Editing a nanobody against an HPr domain-containing protein

The target is an HPr domain-containing protein from Bacillota, possibly just one domain of it: MRTTKYIYLNPSDVQNFVHAAEHCDFDIDIANDRYGRYVVDAKSFLGVMGLDLRGRLAVSYNGYDEAFEQFLNSRQMAV

The starting nanobody, numbered sequentially rather than by an antibody scheme: QVQLVESGGGLVQAGDSLRVSCAGSGFSPSFPFSGWFRQAPGKEREFVASINRRDITNYADSVRGRFTISRDNAESMMYLQMNSLKPEDTAVYYCAAANRKNVTTSGWKDLDYWGQGTQVTVSS

The predicted pose of the binder on its target:
Amino acid sequence: MRTTKYIYLNPSDVQNFVHAAEHCDFDIDIANDRYGRYVVDAKSFLGVMGLDLRGRLAVSYNGYDEAFEQFLNSRQMAV
Amino acid sequence: QVQLVESGGGLVQAGDSLRVSCAGSGFSPSFPFSGWFRQAPGKEREFVASINRRDITNYADSVRGRFTISRDNAESMMYLQMNSLKPEDTAVYYCAAANRKNVTTSGWKDLDYWGQGTQVTVSS
């Protein structure tokens, strides 16, 4: 089943996000929620840094990795 | 062969403005990534600002609202306008760029091109 999570990343967090994504043995897509037409490989630092990181990011994948899930949970915004 | 050179650093007082520039042979500010980093004495180099070829900009929280990254494609220049400078902005400022997507790049340390740095000193 395809999972979509919504997060915010400070630019200083991008390197850690990419490292967590690289540990996954499945593809991970990331895009600005409002601009969804530019889907980027979450395993590419240069790709992720091309997104407007002030906006909410949609992270989409089909698979499970515990460390990646913990990273995403720590970056999800509380209401 | 791309080589980057920063200029425009100097000594200023808190509250002042300063603009640093990045240029180089073979440099194009329409590269997939162009950005500024800084390193204060005894600290690790940190991200400051970036711009991609589509003019999407990102800033470190510590400089957002005070610093503006920009570029001039015709002159092959990238700039960092620094307003409302604080003593904690004191650092060597480096420009950096990447010409292509690098599938093995997992962080800013692996960017293709780096300048030598320009010193910015902000006295209180």
């Amino acid at each position: 089943m395809r999972t979509t999570k919504y997060i915010y990343l400070n630019p200083s967090d991008v390197q850690n996000f990419v490292h967590a994504a690289e540990h996954c043995d499945f593809d991970i897509d990331i895009a600005n929620d409002r601009y969804g037409r530019y889907v980027v490989d979450a395993k590419s630092f240069l790709g992720v840094m091309g997104l407007d990181l002030r906006g909410r990011l949609a992270v989409s994948y089909n698979g499970y990795d515990e460390a990646f899930e913990q990273f995403l949970n720590s970056r999800q915004m509380a209401v | 062969q791309v080589q980057l050179v920063e200029s425009g650093g100097g000594l200023v007082q808190a509250g002042d403005s300063l603009r640093v520039s990045c240029a180089g042979s073979g440099f194009s500010p329409s590269f997939p990534f162009s950005g500024w980093f800084r390193q204060a004495p005894g600290k690790e180099r940190e991200f400051v600002a970036s711009i991609n070829r589509r003019d999407i900009t990102n800033y470190a929280d510590s400089v957002r609202g005070r610093f503006t990254i920009s570029r001039d494609n015709a002159e092959s220049m990238m700039y960092l306008q620094m307003n409302s400078l604080k003593p904690e902005d004191t650092a060597v400022y480096y420009c950096a760029a990447a010409n292509r997507k690098n599938v093995t790049t997992s962080g800013w340390k692996d960017l293709d091109y780096w300048g030598q740095g320009t010193q910015v000193t902000v006295s209180s």

Every structure and outcome here is computed, not measured in an assay.

Q: Consider the binder edits P32I, R53S, T57I and T105A. T105 in CDR3 rests on target F45, T57 grazes target D52, and the other two have no steady contact. Does the set raise, lower or preserve predicted binding?

A: It raises it, and this variant becomes the parent sequence. I32 in CDR1 now meets target L46, A105 brushes F45 and L46, and S53 and I57 make no lasting contact. Extra nonpolar contact with that helix may help, though no single edit can be credited.

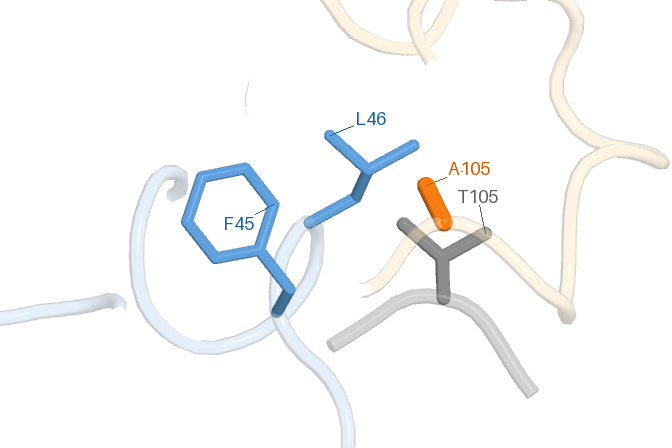
T105A beside target F45 and L46, with the old side chain in gray, the new one in orange and target residues in blue. Dashes in these pictures mark polar contacts in a single prediction; the discussion ignores those that don't recur across predictions.

Q: In the parent sequence, I57 has no steady contact and A98 in CDR3 only grazes target L46. Might the I57L, A98V variant be expected to bind more poorly?

A: Yes, poorer binding is expected, so the parent sequence stays. V98 sits more fully against L46, and L57 brushes target D52. These added contacts do not explain the decline.

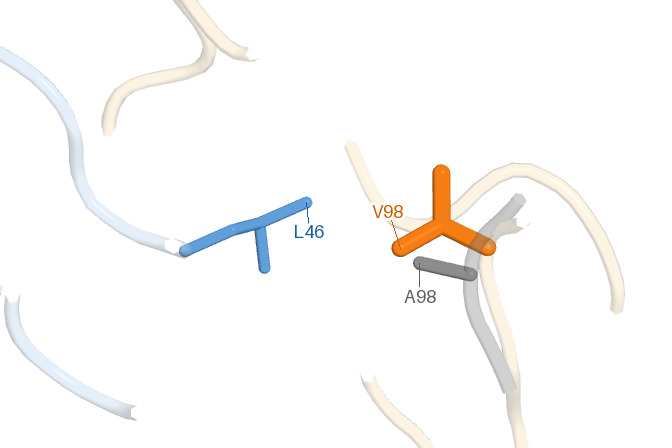
A98V beside target L46.

Q: Binder R54 in CDR2 lies against target Y38, while G107 in CDR3 skims target Q15 and F45. Is complex formation favoured or disfavoured by R54W with G107P?

A: Strongly disfavoured in the prediction, which cannot place the binder reliably. Tryptophan may fit poorly beside Y38, or proline may forbid a backbone shape that glycine allows. Neither edit is kept.

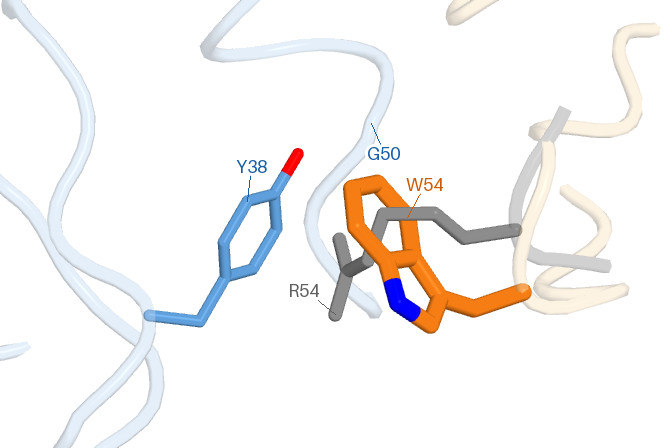
R54W with target Y38 and G50.

Q: Binder F33 covers target L46 and M49, and N58 in CDR2 hydrogen-bonds to the backbone of target M49, L51 and L53. Would F33D with N58R strengthen the grip?

A: No, the modelled grip is far weaker, with no dependable pose, and both edits are dropped. Aspartate would put a charge on a greasy patch, and the long arginine is unlikely to reproduce asparagine's compact hydrogen bonding.

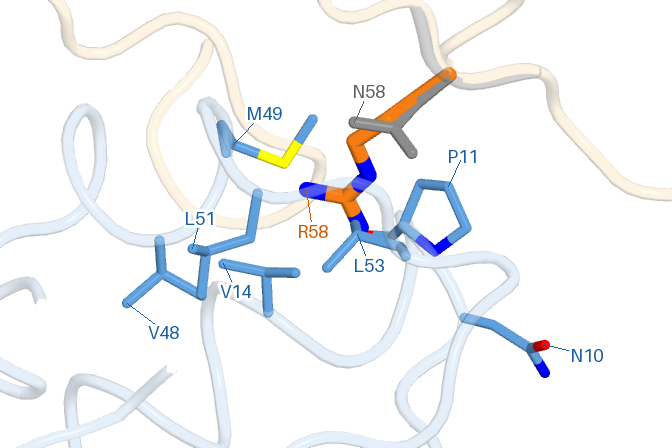
N58R, laid onto the parent sequence's pose, with target residues including M49, L51 and L53.

Q: Binder R54 contacts target Y38, I56 lies along target G50, L51 and D52, N102 grazes target L46, and I57 has no steady partner. Up, down or flat: binding after R54Q, I56H, I57V and N102D?

A: Sharply down in the prediction, with no convincing complex, so the set is discarded. One possibility is that histidine's polar ring cannot match isoleucine's fit against the target loop.

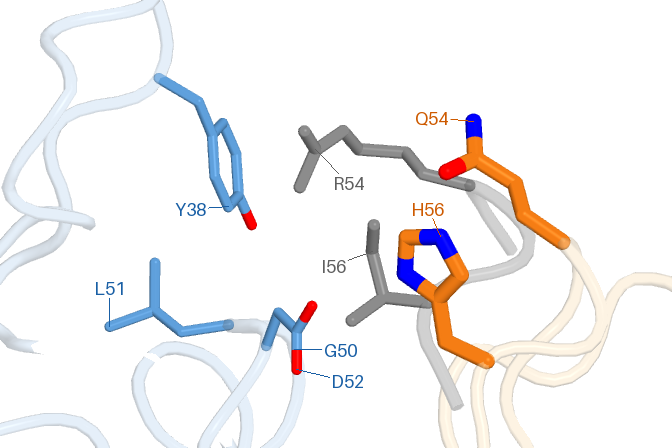
I56H and R54Q with target Y38, G50, L51 and D52.

Q: Consider F33M with N52L. Binder F33 sits on target L46 and M49, and N52 in CDR2 sits against target G50. Does the pair raise, lower or preserve predicted binding?

A: It lowers it greatly, leaving the pose unresolved and the parent sequence in place. Methionine is nonpolar but lacks a flat ring, and leucine cannot offer the hydrogen bond that N52 makes to the G50 backbone in the starting design. Either could matter.

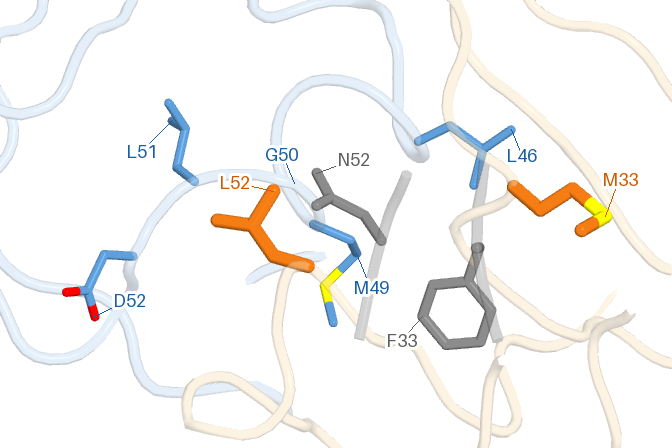
N52L and F33M with target L46 and M49 through D52.

Q: Binder N58 bonds to the backbone of target M49, L51 and L53, and W108 in CDR3 leans on target F45 and M49. Might the N58W, W108M variant be expected to bind more poorly?

A: Yes, poorer binding is expected, and it is not kept. The binder shifts: W58 touches target P11, M49, D52, L53 and R54 but makes none of the old hydrogen bonds, while M108 retains only F45. Binder F33 and F37 gain target F45, and binder R45 forms a backbone hydrogen bond with target Q15, but binder R54 leaves Y38 and I56 leaves G50 and L51. The new contacts apparently do not repay the lost ones.

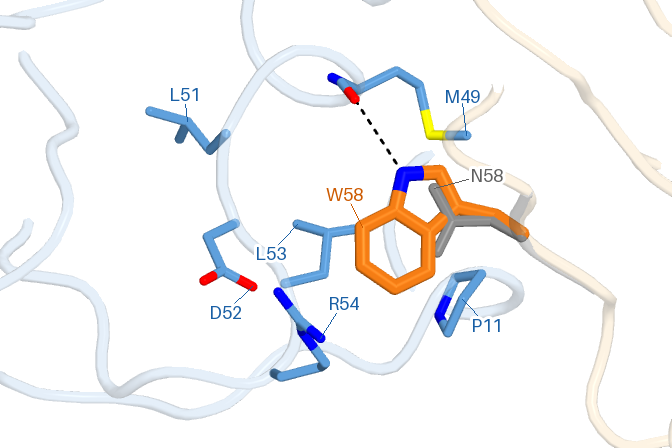
N58W, with the old binder laid onto the new pose, beside target P11, M49 and L51 through R54.

Q: Binder I56 and N58 hold the target stretch from M49 to L53, while G107 skims target Q15 and F45, and L111 skims L46. Is complex formation favoured or disfavoured by I56L, N58Y, G107R and L111I?

A: Heavily disfavoured, with no trustworthy predicted pose, so none is carried forward. Tyrosine probably cannot take over asparagine's backbone bonds, though the other edits may contribute.

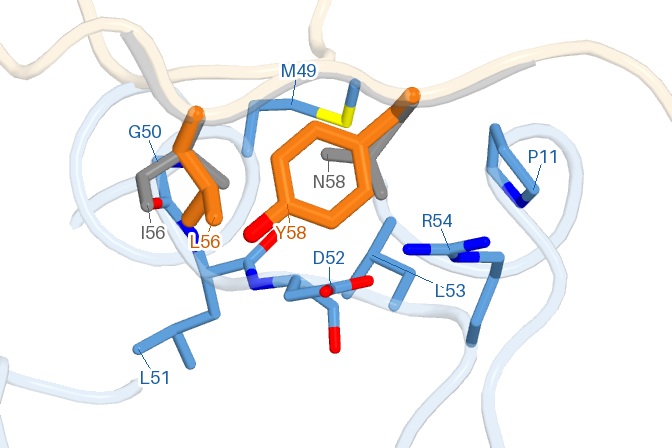
N58Y and I56L, laid onto the parent sequence's pose, with target P11 and M49 through R54.

Q: Binder S50 lightly touches target M49, N102 does the same at L46, and S106 and G107 at Q15 and F45. Would S50Y, N102V, S106Y and G107M strengthen the grip?

A: No, the predicted grip is much weaker, no clear pose emerges, and the parent sequence stands. Three small residues become bulky at once, which may crowd the interface.

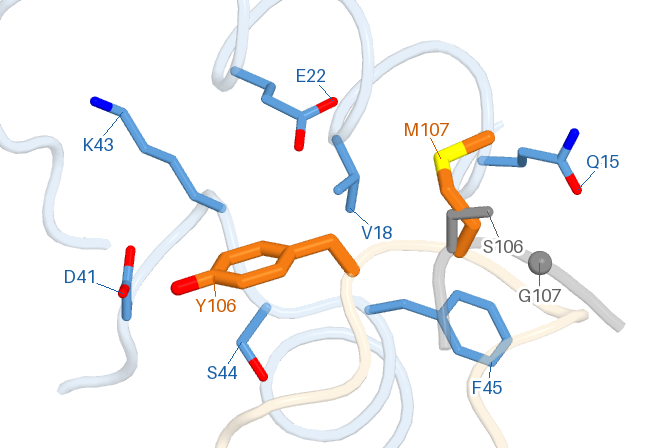
S106Y and G107M with target residues including Q15, E22 and F45.

Q: Binder S34 in CDR1 has no steady contact, and W108 rests on target F45 and M49. Up, down or flat: binding after S34M and W108F?

A: Up, by prediction, making this the parent sequence. F108 keeps both partners, and M34 makes no lasting target contact. The smaller ring may fit better, or methionine may support the nanobody's own structure; the contacts do not settle it.

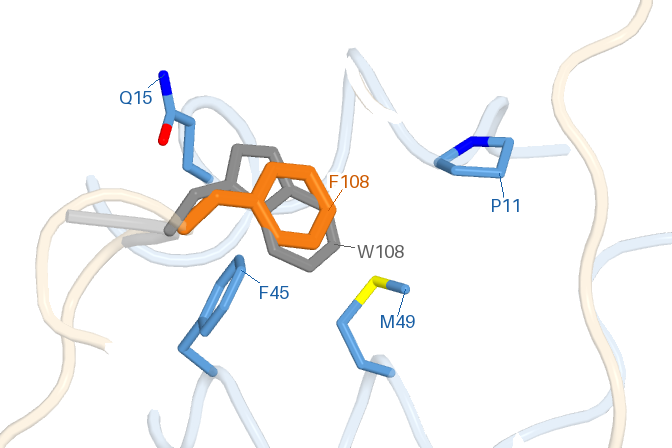
W108F with target P11, Q15, F45 and M49.

Q: Consider N99D with S106R, both in CDR3. N99 has no steady contact, and S106 grazes target Q15, E22 and F45. Does the pair raise, lower or preserve predicted binding?

A: It raises it, and both edits join the parent sequence. R106 forms a salt bridge with E22 on a target helix, while D99 gains no partner on the target. The charge pair is the likelier cause, though it is not tested alone.

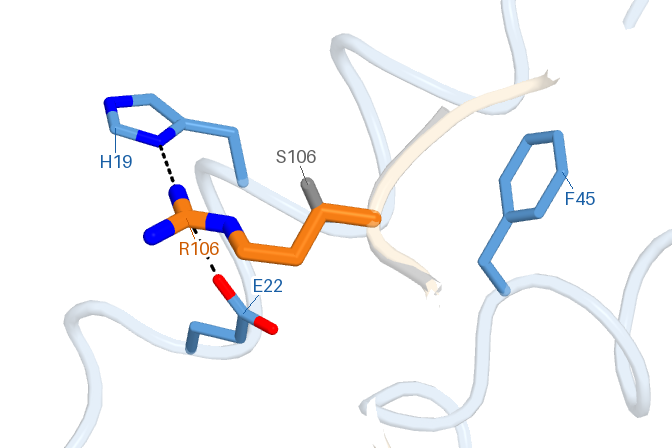
S106R with target H19, E22 and F45.

Q: Binder R54 lies on target Y38, A105 now rests on L46, R106 pairs with E22, and K109 has no steady contact. Might the R54F, A105S, R106S, K109D variant be expected to bind more poorly?

A: Yes, far poorer binding is expected, and the edits are dropped. F54 loses Y38, and S106 has a backbone hydrogen bond with target H19 instead of the salt bridge. S105 still meets L46, and D109 has no steady partner. The two lost interactions plausibly account for much of the fall.

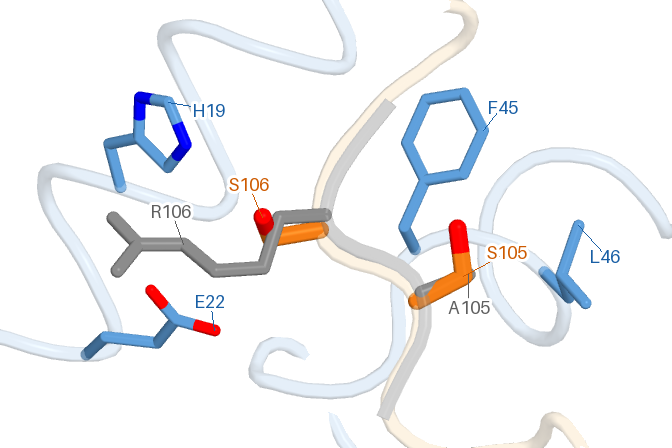
R106S and A105S with target H19, E22, F45 and L46.

Q: Binder F108 covers target F45 and M49, and L111 brushes target L46. Is complex formation favoured or disfavoured by F108R with L111F?

A: Strongly disfavoured: the computed complex has no reliable arrangement, and the parent sequence is unchanged. Burying arginine's charge against nonpolar residues is probably costly, and the larger F111 may add crowding.

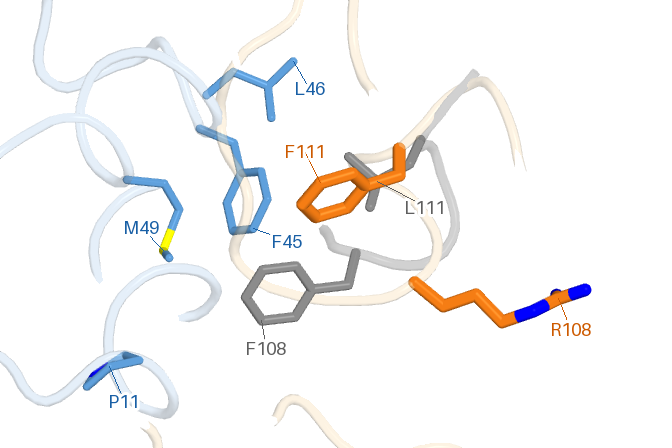
F108R and L111F, laid onto the parent sequence's pose, with target P11, F45, L46 and M49.

Q: In CDR2, S50 grazes target M49, and I56 fits against target G50, L51 and D52. Would S50D with I56F strengthen the grip?

A: No, the modelled grip weakens greatly, the pose is uncertain, and the pair is discarded. Both side chains grow where space may be tight, and aspartate brings a charge beside nonpolar M49.

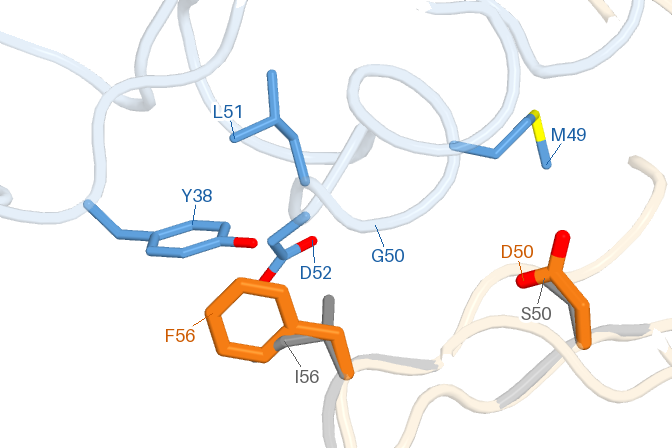
I56F and S50D, laid onto the parent sequence's pose, with target Y38 and M49 through D52.

Q: Binder S50 again starts just touching target M49, with I56 along target G50 to D52. Up, down or flat: binding after S50Q and I56L?

A: Far down in the prediction, so neither is kept. Q50 presses on M49 and L56 retains L51 and D52, but both L56 and binder N52 lose their packing against target G50. A longer residue at 50, or different branching at 56, may spoil the close approach to that glycine.

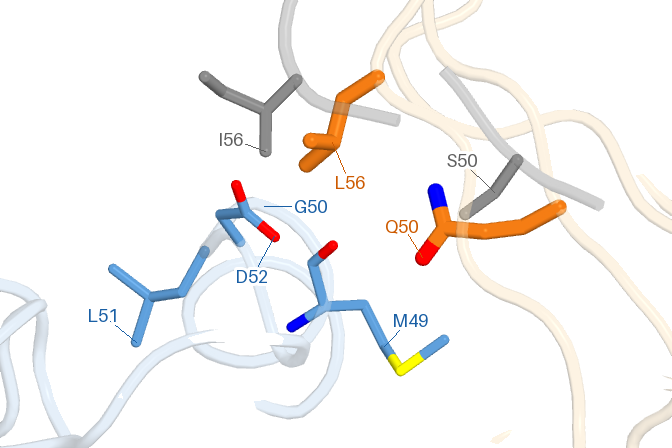
I56L and S50Q with target M49 through D52.

Q: Consider I56L, N58F, Y59Q and L111T. Binder I56 and N58 clasp target M49 to L53, Y59 skims target P11, and L111 skims L46. Does the set raise, lower or preserve predicted binding?

A: It lowers it steeply, with no credible pose, and the parent sequence remains. Phenylalanine's side chain cannot replace N58's hydrogen bonds, a likely cost, although three other edits share the result.

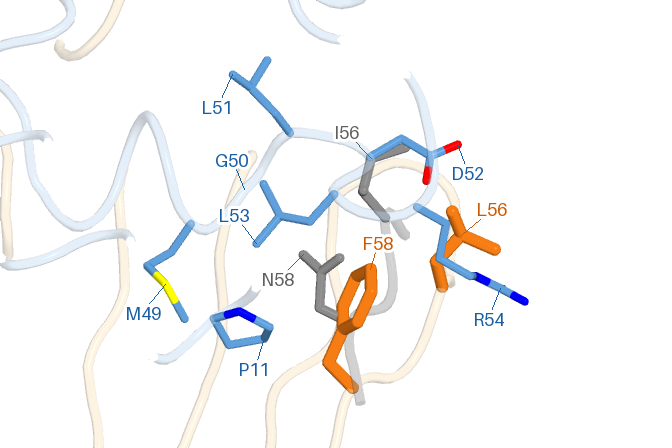
N58F and I56L with target P11 and M49 through R54.

Q: Binder F33 and F108 together cover target F45, L46 and M49, N52 hydrogen-bonds to the target G50 backbone, and R106 pairs with E22. Might the F33R, N52G, R106K, F108L variant be expected to bind more poorly?

A: Yes, much poorer binding is expected, with no settled pose, and it is set aside. Two aromatic rings and a hydrogen-bonding side chain disappear together, so this says little about whether lysine could serve at 106.

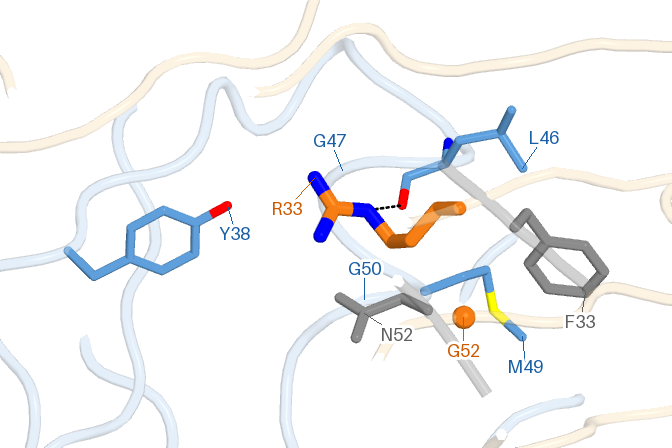
F33R and N52G with target Y38, L46, G47, M49 and G50.

The best design overall carries P32I, R53S, S34M, T57I, N99D, T105A, S106R and W108F. It is predicted to bind far better than the start, with moderate confidence in its interface.

Final sequence: QVQLVESGGGLVQAGDSLRVSCAGSGFSPSFIFMGWFRQAPGKEREFVASINSRDIINYADSVRGRFTISRDNAESMMYLQMNSLKPEDTAVYYCAAADRKNVTARGFKDLDYWGQGTQVTVSS

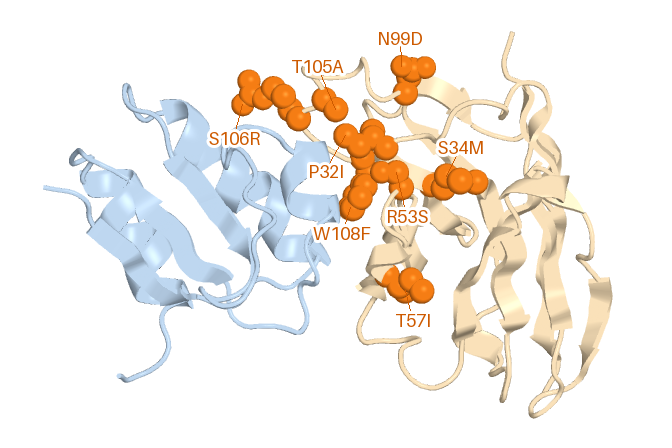
The final complex, with the target in pale blue, the binder in pale orange and side chains that differ from the start as orange spheres.

Because edits always come in groups, preferences at single positions remain inferences. The predictions favour nonpolar cover for the target's helical patch of F45, L46 and M49, with phenylalanine at binder 33 and 108. Framework F47 meets target P11 and M49, and the small A98, N102 and A105 border L46.

Along target M49 to L53, they favour a close fit and backbone hydrogen bonds: asparagine at binder 52 and 58, isoleucine at 56 and a small serine at 50. At the edges, they favour arginine at binder 54 against target Y38, and at 106 to pair with target E22.

The changes to avoid, by these predictions, are charges on the nonpolar patch, bulky replacements for N58, reshaping I56, and enlarging S50 or G107. Added contact alone does not ensure better predicted binding.